Interviewer: Our target is a BlaI/MecI/CopY family transcriptional regulator from Planosporangium, possibly just one domain: MLDQASPTKADLERDVISMLASGDQPMTLEQVRERLGRTVMATTVMAVLNRLLEQGLARCEWVGRSCLYTAAPDRAELAAGRIRAVLDAGGDRRAVLTRFVAMLPPDAERVLIDLLRQGHPELADGR

The starting binder is a nanobody, numbered sequentially along its chain: EVQLVESGGGVVQPGGSLRLSCVASRIISGPRLMAWYRQTPGNQRDWLATILSSGSTGYADSVKGRFTVSRDNAKNTVYLQMNSLRPEDTALYYCRDEATGYWGQGTLVTVSS

Modelled complex:
């Protein structure tokens, strides 16, 4: 496949995962290709879907002669959702966050600081 | 959180045109997979068009040739140009960030004589 924006193979795989994850229903290969556009060859879509299955990022359920694809649960996304639900449960959000930060191992603390700096450049003096 | 705000809906006669806009409230790293859907009362939202992170586009058969999706990355905006509108195109139109699953609030398009 020739992409004019020259995206990586990973970019196409990421778009397909997003497409599967956002859909309300499982998709066939033909439905995925329709959404990707006519310039994407069926063999390319098949290769992408097979690689996602191999990596455990997608699942396939056979219905007759067609495989219906869905995104596998994203463990990081599931974990993030659980964190958000706890914060939104109406408790003392500041107290919860304070204790959460105190529990972080040093490597997770470093990652969090780096992520916050990326979103808020004015926080240049991290810990 | 990314918020999506659709605009550009309105009342138009059959055969007319409208251009819908979808503005993301927050800058997101890189171009994202975005899509347009529409919904009539009592029905599921129907997929209409997709614009990939690469800029490639795909369309449902019902709108192919009449609708065009495009993107302006500098404005964090995705557009849906709708031409040759028909009464059956009357619906609430939504954009969606497919990477996050977030929906906009929708903008109403009414095609009537």
């Amino acid at each position: 496949m020739l992409d004019q924006a020259s995206p990586t193979k990973a970019d196409l795989e990421r778009d397909v995962i997003s497409m599967l994850a956002s859909g309300d229903q499982p998709m066939t290969l033909e439905q995925v290709r329709e959404r990707l556009g006519r310039t994407v060859m069926a063999t390319t879509v098949m290769a992408v879907l097979n690689r996602l299955l191999e990596q455990g990022l997608a699942r396939c359920e056979w219905v007759g002669r067609s495989c219906l694809y869905t995104a596998a649960p994203d463990r990081a996304e599931l974990a993030a959702g659980r964190i958000r639900a706890v914060l939104d449960a109406g408790g003392d959000r500041r107290a919860v966050l304070t204790r959460f930060v105190a529990m972080l191992p040093p490597d997770a603390e470093r990652v969090l600081i780096d992520l916050l700096r990326q979103g808020h450049p004015e926080l240049a003096d991290g810990r | 959180e990314v918020q999506l705000v659709e605009s550009g809906g309105g009342v138009v006669q059959p055969g007319g045109s409208l251009r819908l806009s979808c503005v993301a409230s927050r800058i997101i790293s890189g171009p994202r997979l975005m899509a347009w859907y529409r919904q009539t009362p009592g029905n599921q939202r129907d997929w209409l068009a997709t614009i990939l992170s690469s800029g490639s586009t795909g369309y449902a058969d019902s709108v192919k040739g009449r609708f065009t999706v495009s993107r302006d990355n500098a404005k964090n905006t995705v557009y849906l140009q709708m031409n040759s509108l028909r009464p059956e195109d009357t619906a609430l139109y939504y954009c969606r960030d497919e990477a996050t699953g977030y929906w906009g609030q929708g903008t109403l398009v009414t095609v009537s004589s």

How does it sit?

Designer: Every structure and binding outcome here is computed, with no experimental measurements. Along one target helix, CDR1's Leu33 rests against Asp15 and Met19, CDR2's Ser53 hydrogen-bonds to Asp15, and CDR3's Arg96 and Glu98 bond to Ser22. Framework Tyr37 and Trp47, with CDR2's Leu52, meet target Glu34, Arg35 and Leu36. Each round is compared with the template, the best design so far.

Interviewer: What does L33F with L52F do to binding?

Designer: It's predicted to weaken it. The leucines lie against target Asp15, Met19 and Leu36, and with phenylalanines no reliable pose emerges. The rings may fit poorly, though either could be responsible.

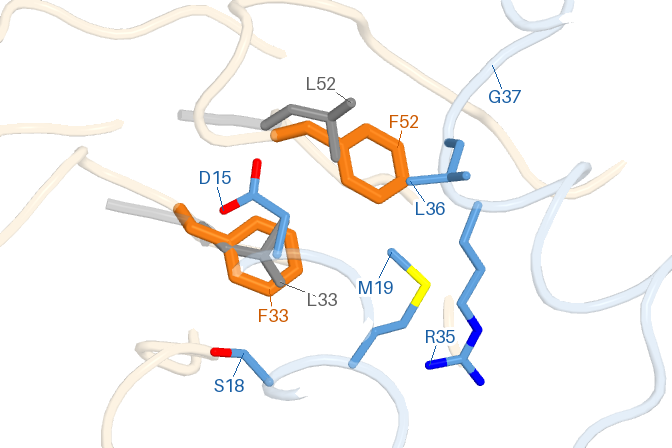
L33F and L52F overlaid on the earlier pose near target Asp15, Met19 and Leu36, with old side chains gray, new ones orange and target residues blue. These views use one predicted model apiece and draw its polar contacts as dashes; the discussion ignores those that don't recur across predictions.

Interviewer: Tell me plainly whether S54K with S56L helps or harms.

Designer: Harms, by prediction. In CDR2, Ser54 sits against target Pro7, while Ser56 grazes target Leu36 and Thr39. The longer replacements yield no dependable placement, so the cause is unclear.

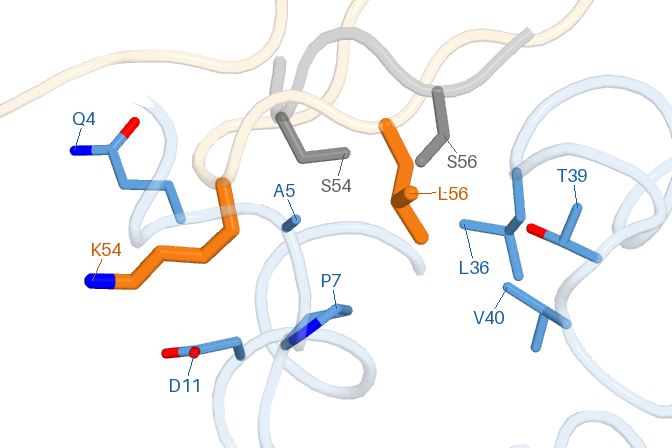
S54K and S56L near target Pro7, Leu36 and Thr39.

Interviewer: Could you tell me whether S54R with R96Y improves affinity?

Designer: No, predicted affinity drops, and the pose is uncertain. Tyrosine may be unable to reproduce Arg96's hydrogen bond to the backbone of target Ser22, but the new arginine replacing the serine beside target Pro7 could also matter.

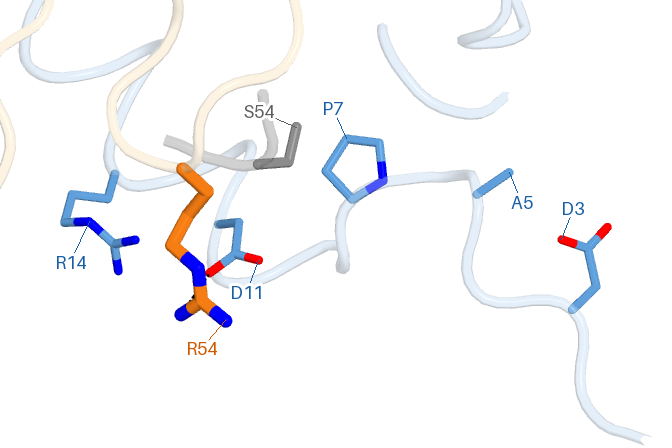
S54R near target Pro7, Asp11 and Arg14.

Interviewer: What would you anticipate from R96K with A99D?

Designer: A predicted improvement, so both enter the template. Lys96 keeps arginine's contacts with target Ser22. Where CDR3's Ala99 only brushed target Ser18, aspartate forms a hydrogen bond, a natural pairing of carboxylate and hydroxyl. Binder Glu98 also gains a backbone bond to Ser22. These bonds plausibly help, though neither mutation is isolated.

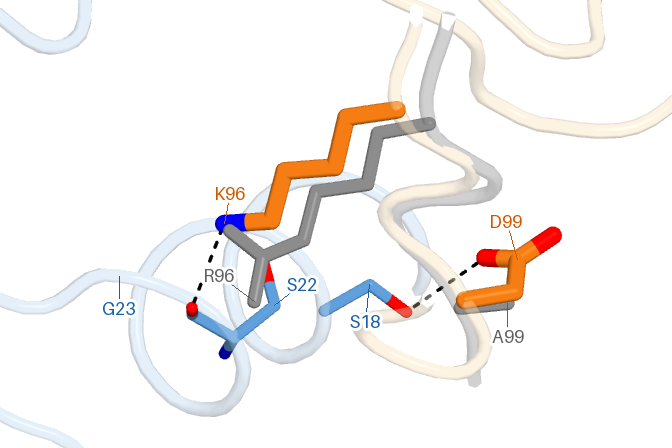
R96K and A99D with target Ser18, Ser22 and Gly23.

Interviewer: What follows from Y59I with G101A?

Designer: Improvement, as modelled, and both are kept. CDR2's position 59 skims target Glu34 before and after. In CDR3, alanine's methyl settles against target Ser22, which glycine hardly reached, although Glu98 loses its new backbone bond. The added packing may contribute, but the credit belongs to the pair.

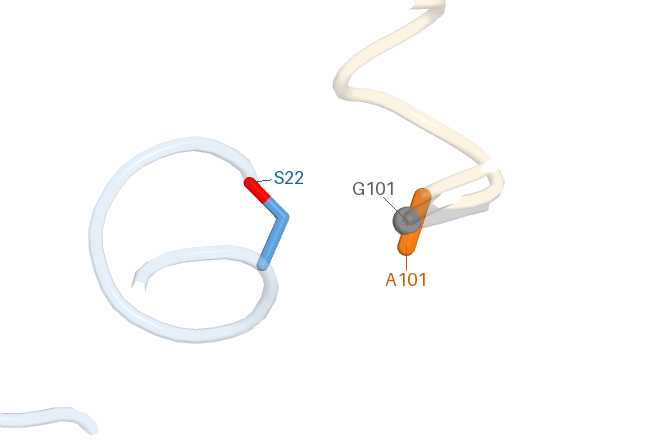
G101A beside target Ser22.

Interviewer: What does L33R with T57Y do to binding?

Designer: It weakens predicted binding greatly, leaving no trustworthy pose. Arginine might seem suited to target Asp15, but Leu33 also covers target Met19, which probably prefers a nonpolar neighbor. CDR2's Thr57, lightly touching target Leu36 and Gly37, grows much bulkier too.

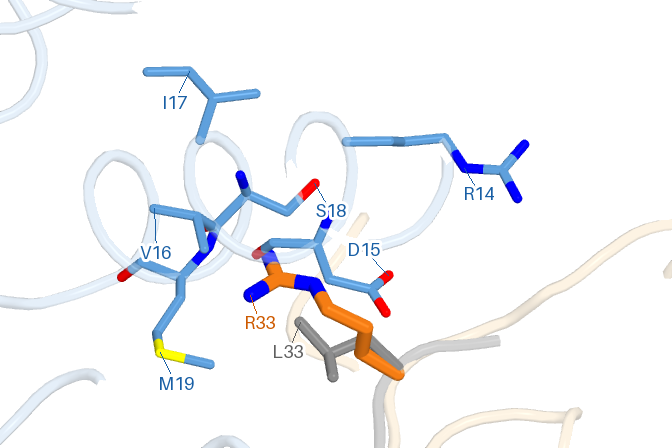
L33R overlaid on the earlier pose near target Asp15, Ser18 and Met19.

Interviewer: Does L33T with E98S help or harm?

Designer: It harms substantially in the prediction, and the binder has no clear placement. Both side chains shorten, so threonine may fall short of target Met19, and serine may miss Glu98's hydrogen bond to target Ser22.

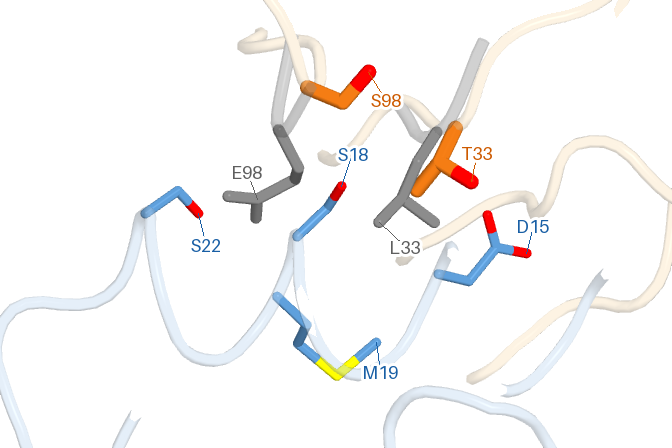
L33T and E98S overlaid on the earlier pose near target Asp15, Met19 and Ser22.

Interviewer: Does L52F with S56D improve affinity?

Designer: No, computed affinity falls sharply, without a credible pose. Binder Ser56, now just brushing target Ala5 and Pro7, acquires a charge, and Leu52 becomes a ring. That's a second decline involving Phe52, suggesting that target Leu36 is better matched by leucine.

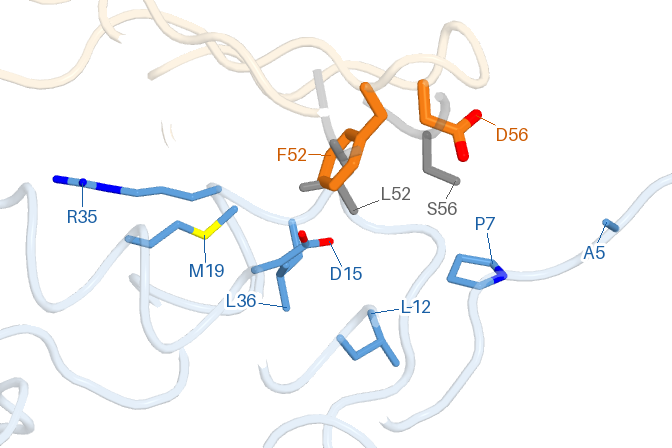
L52F and S56D near target Ala5, Pro7 and Leu36.

Interviewer: What would you expect from T50M with K96E?

Designer: A large predicted decline, with the pose unresolved. Lys96 bonds to the backbone of target Ser22, presumably donating to its carbonyl, which glutamate cannot do. Methionine also adds length at CDR2's Thr50, which only grazes target Arg35.

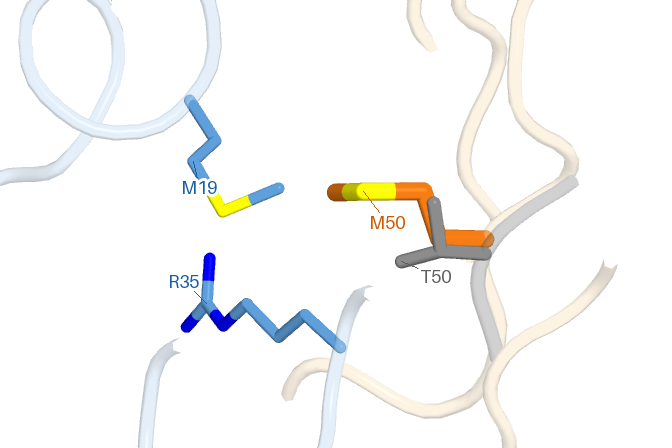
T50M near target Met19 and Arg35.

Interviewer: Give me a verdict on L52W with K96L.

Designer: Decline, and a steep one by prediction. No convincing arrangement appears. Tryptophan may crowd the spot where Leu52 meets target Leu36, and leucine at 96 has no side-chain donor for target Ser22.

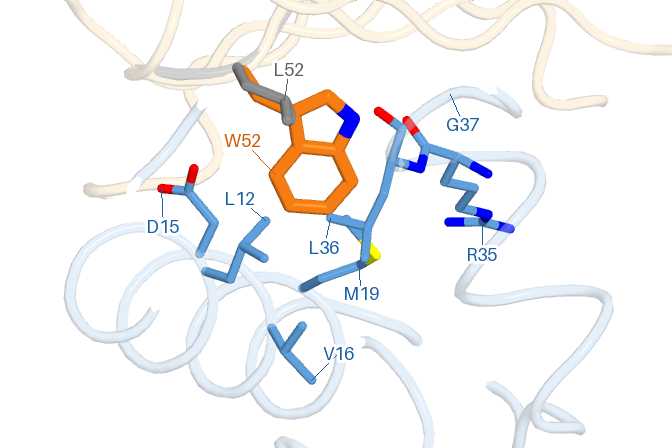
L52W overlaid on the earlier pose near target Met19, Arg35 and Leu36.

Interviewer: What does S54Q with G58Q do to binding?

Designer: It weakens it in the model. Gln54 only skims target Pro7 and Asp11, whereas serine sat against Pro7. Yet CDR2's Gln58 presses on target Arg35, Leu36 and Gly37, which glycine scarcely reached, and binder Lys96 gains a bond to target Ser22. The contacts don't readily explain the decline.

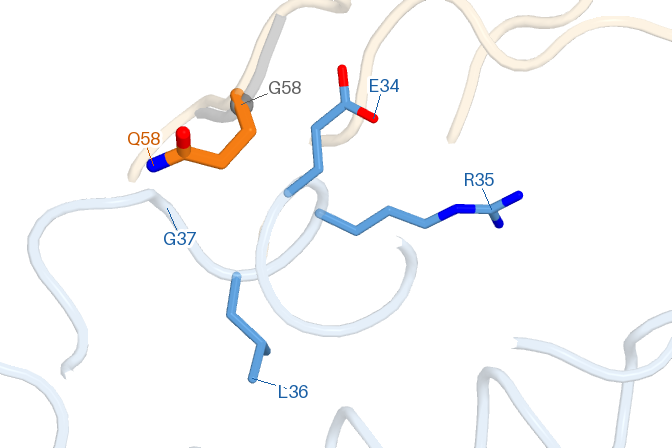
G58Q near target Arg35, Leu36 and Gly37, with the old binder overlaid on the new pose.

Interviewer: Plainly, does L52Y with S53V help or harm?

Designer: It's predicted to harm considerably, and the pose can't be pinned down. Another aromatic replaces Leu52 against target Leu36, while valine lacks the hydroxyl Ser53 offers target Asp15. Either could matter.

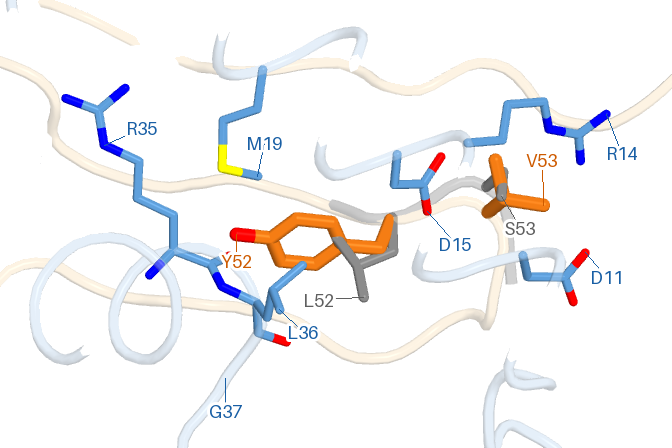
L52Y and S53V overlaid on the earlier pose near target Asp15 and Leu36.

Interviewer: Could you tell me whether P31I improves affinity?

Designer: Yes, predicted affinity improves, and it joins the template. Neither proline nor isoleucine at this CDR1 position keeps steady contact with the target. But neighboring Arg32 now forms a salt bridge with target Asp15 and lies against target Arg14, despite their like charges, while binder Ser53 loses its bonds to Asp15. I infer that replacing proline lets the loop rearrange.

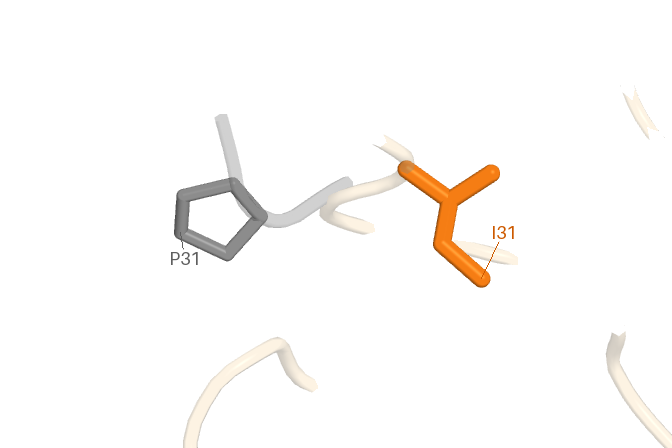
P31I, with the old binder overlaid on the new pose and no target residue close enough to draw.

Interviewer: What would you anticipate from T57F with A101D?

Designer: A predicted decline. Phe57, like threonine, makes only glancing contact around target Leu36 and Gly37. Asp101 gives up alanine's packing against target Ser22, a possible cause, even though binder Thr50 now leans on target Arg35.

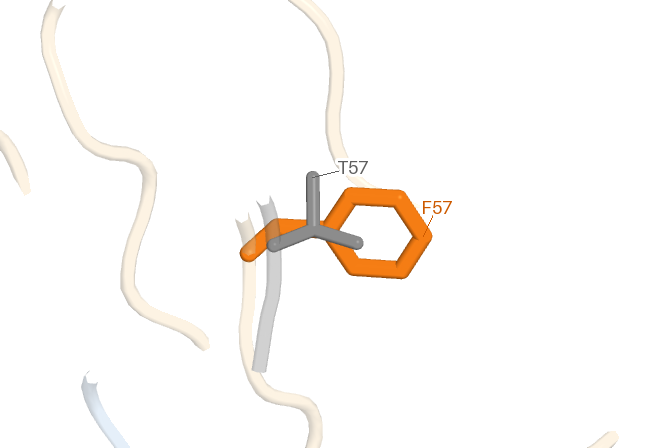
T57F, with no target residue close enough to draw.

Interviewer: A verdict on S54W with E98Y?

Designer: Unchanged, essentially, in predicted binding, so the template stays. Ser54 by now only brushes target Ala5 and Pro7, while tryptophan covers Pro7, Leu12 and Asp15. Tyr98 trades glutamate's bond with target Ser22 for packing along Ser18, Met19 and Ser22 and a bond to target Arg35. The rings fit, but their broader contact brings no evident gain.

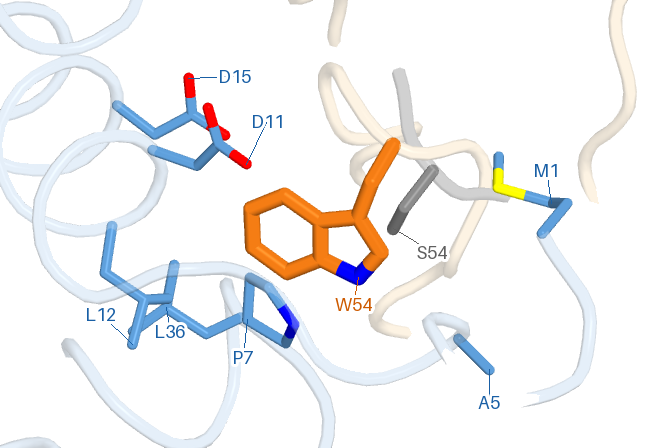
S54W near target Pro7, Leu12 and Asp15.

Interviewer: What does L52D with S54R do to binding?

Designer: It weakens predicted binding severely, and the binder adopts a different pose. Asp52 meets target Thr43 instead of Leu36, and Arg54 has no steady contact where serine grazed target Ala5 and Pro7. A charge is probably a poor substitute for leucine's nonpolar packing.

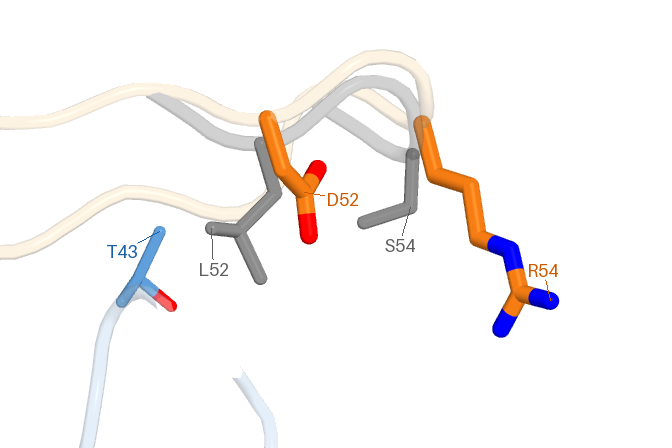
L52D and S54R with target Thr43, the old binder overlaid on the new pose.

Interviewer: Which design comes out best overall?

Designer: The one carrying P31I, Y59I, R96K, A99D and G101A: EVQLVESGGGVVQPGGSLRLSCVASRIISGIRLMAWYRQTPGNQRDWLATILSSGSTGIADSVKGRFTVSRDNAKNTVYLQMNSLRPEDTALYYCKDEDTAYWGQGTLVTVSS

Its predicted binding is far better than the starting design's, with moderate confidence in the interface.

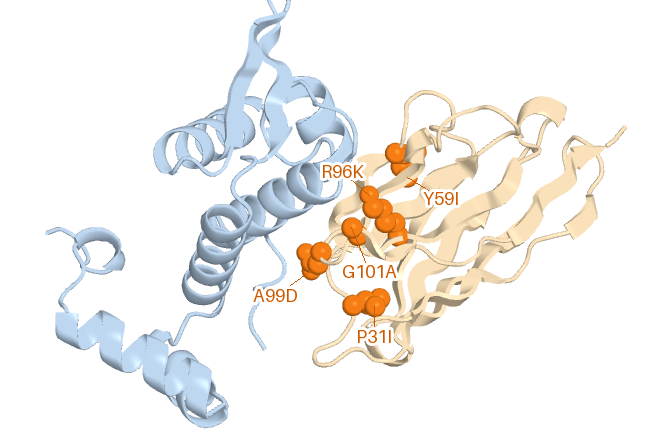
The whole final complex, with the target pale blue, the binder pale orange and side chains differing from the start as orange spheres.

Interviewer: What does this target want from a binder?

Designer: The predictions favor leucines at binder positions 33 and 52, against target Met19 and Leu36. Every variant replacing either fares worse, though always with a second mutation present. Framework Tyr37 and Trp47 stay against target Arg35 throughout the starting and final poses. Target Asp15 takes a salt bridge from Arg32, which appears once isoleucine replaces Pro31.

In CDR3, they favor a positive hydrogen-bond donor at 96 and a small alanine at 101 for target Ser22, with aspartate at 99 for target Ser18. Glu98 also bonds to Ser22, although tyrosine is tolerated there alongside Trp54.

They argue against aromatics or aspartate at 52, against phenylalanine, arginine or threonine at 33, and against losing the positive charge at 96. Extra contact alone is no reason to add bulk, since larger side chains can cover more of this target without improving predicted binding.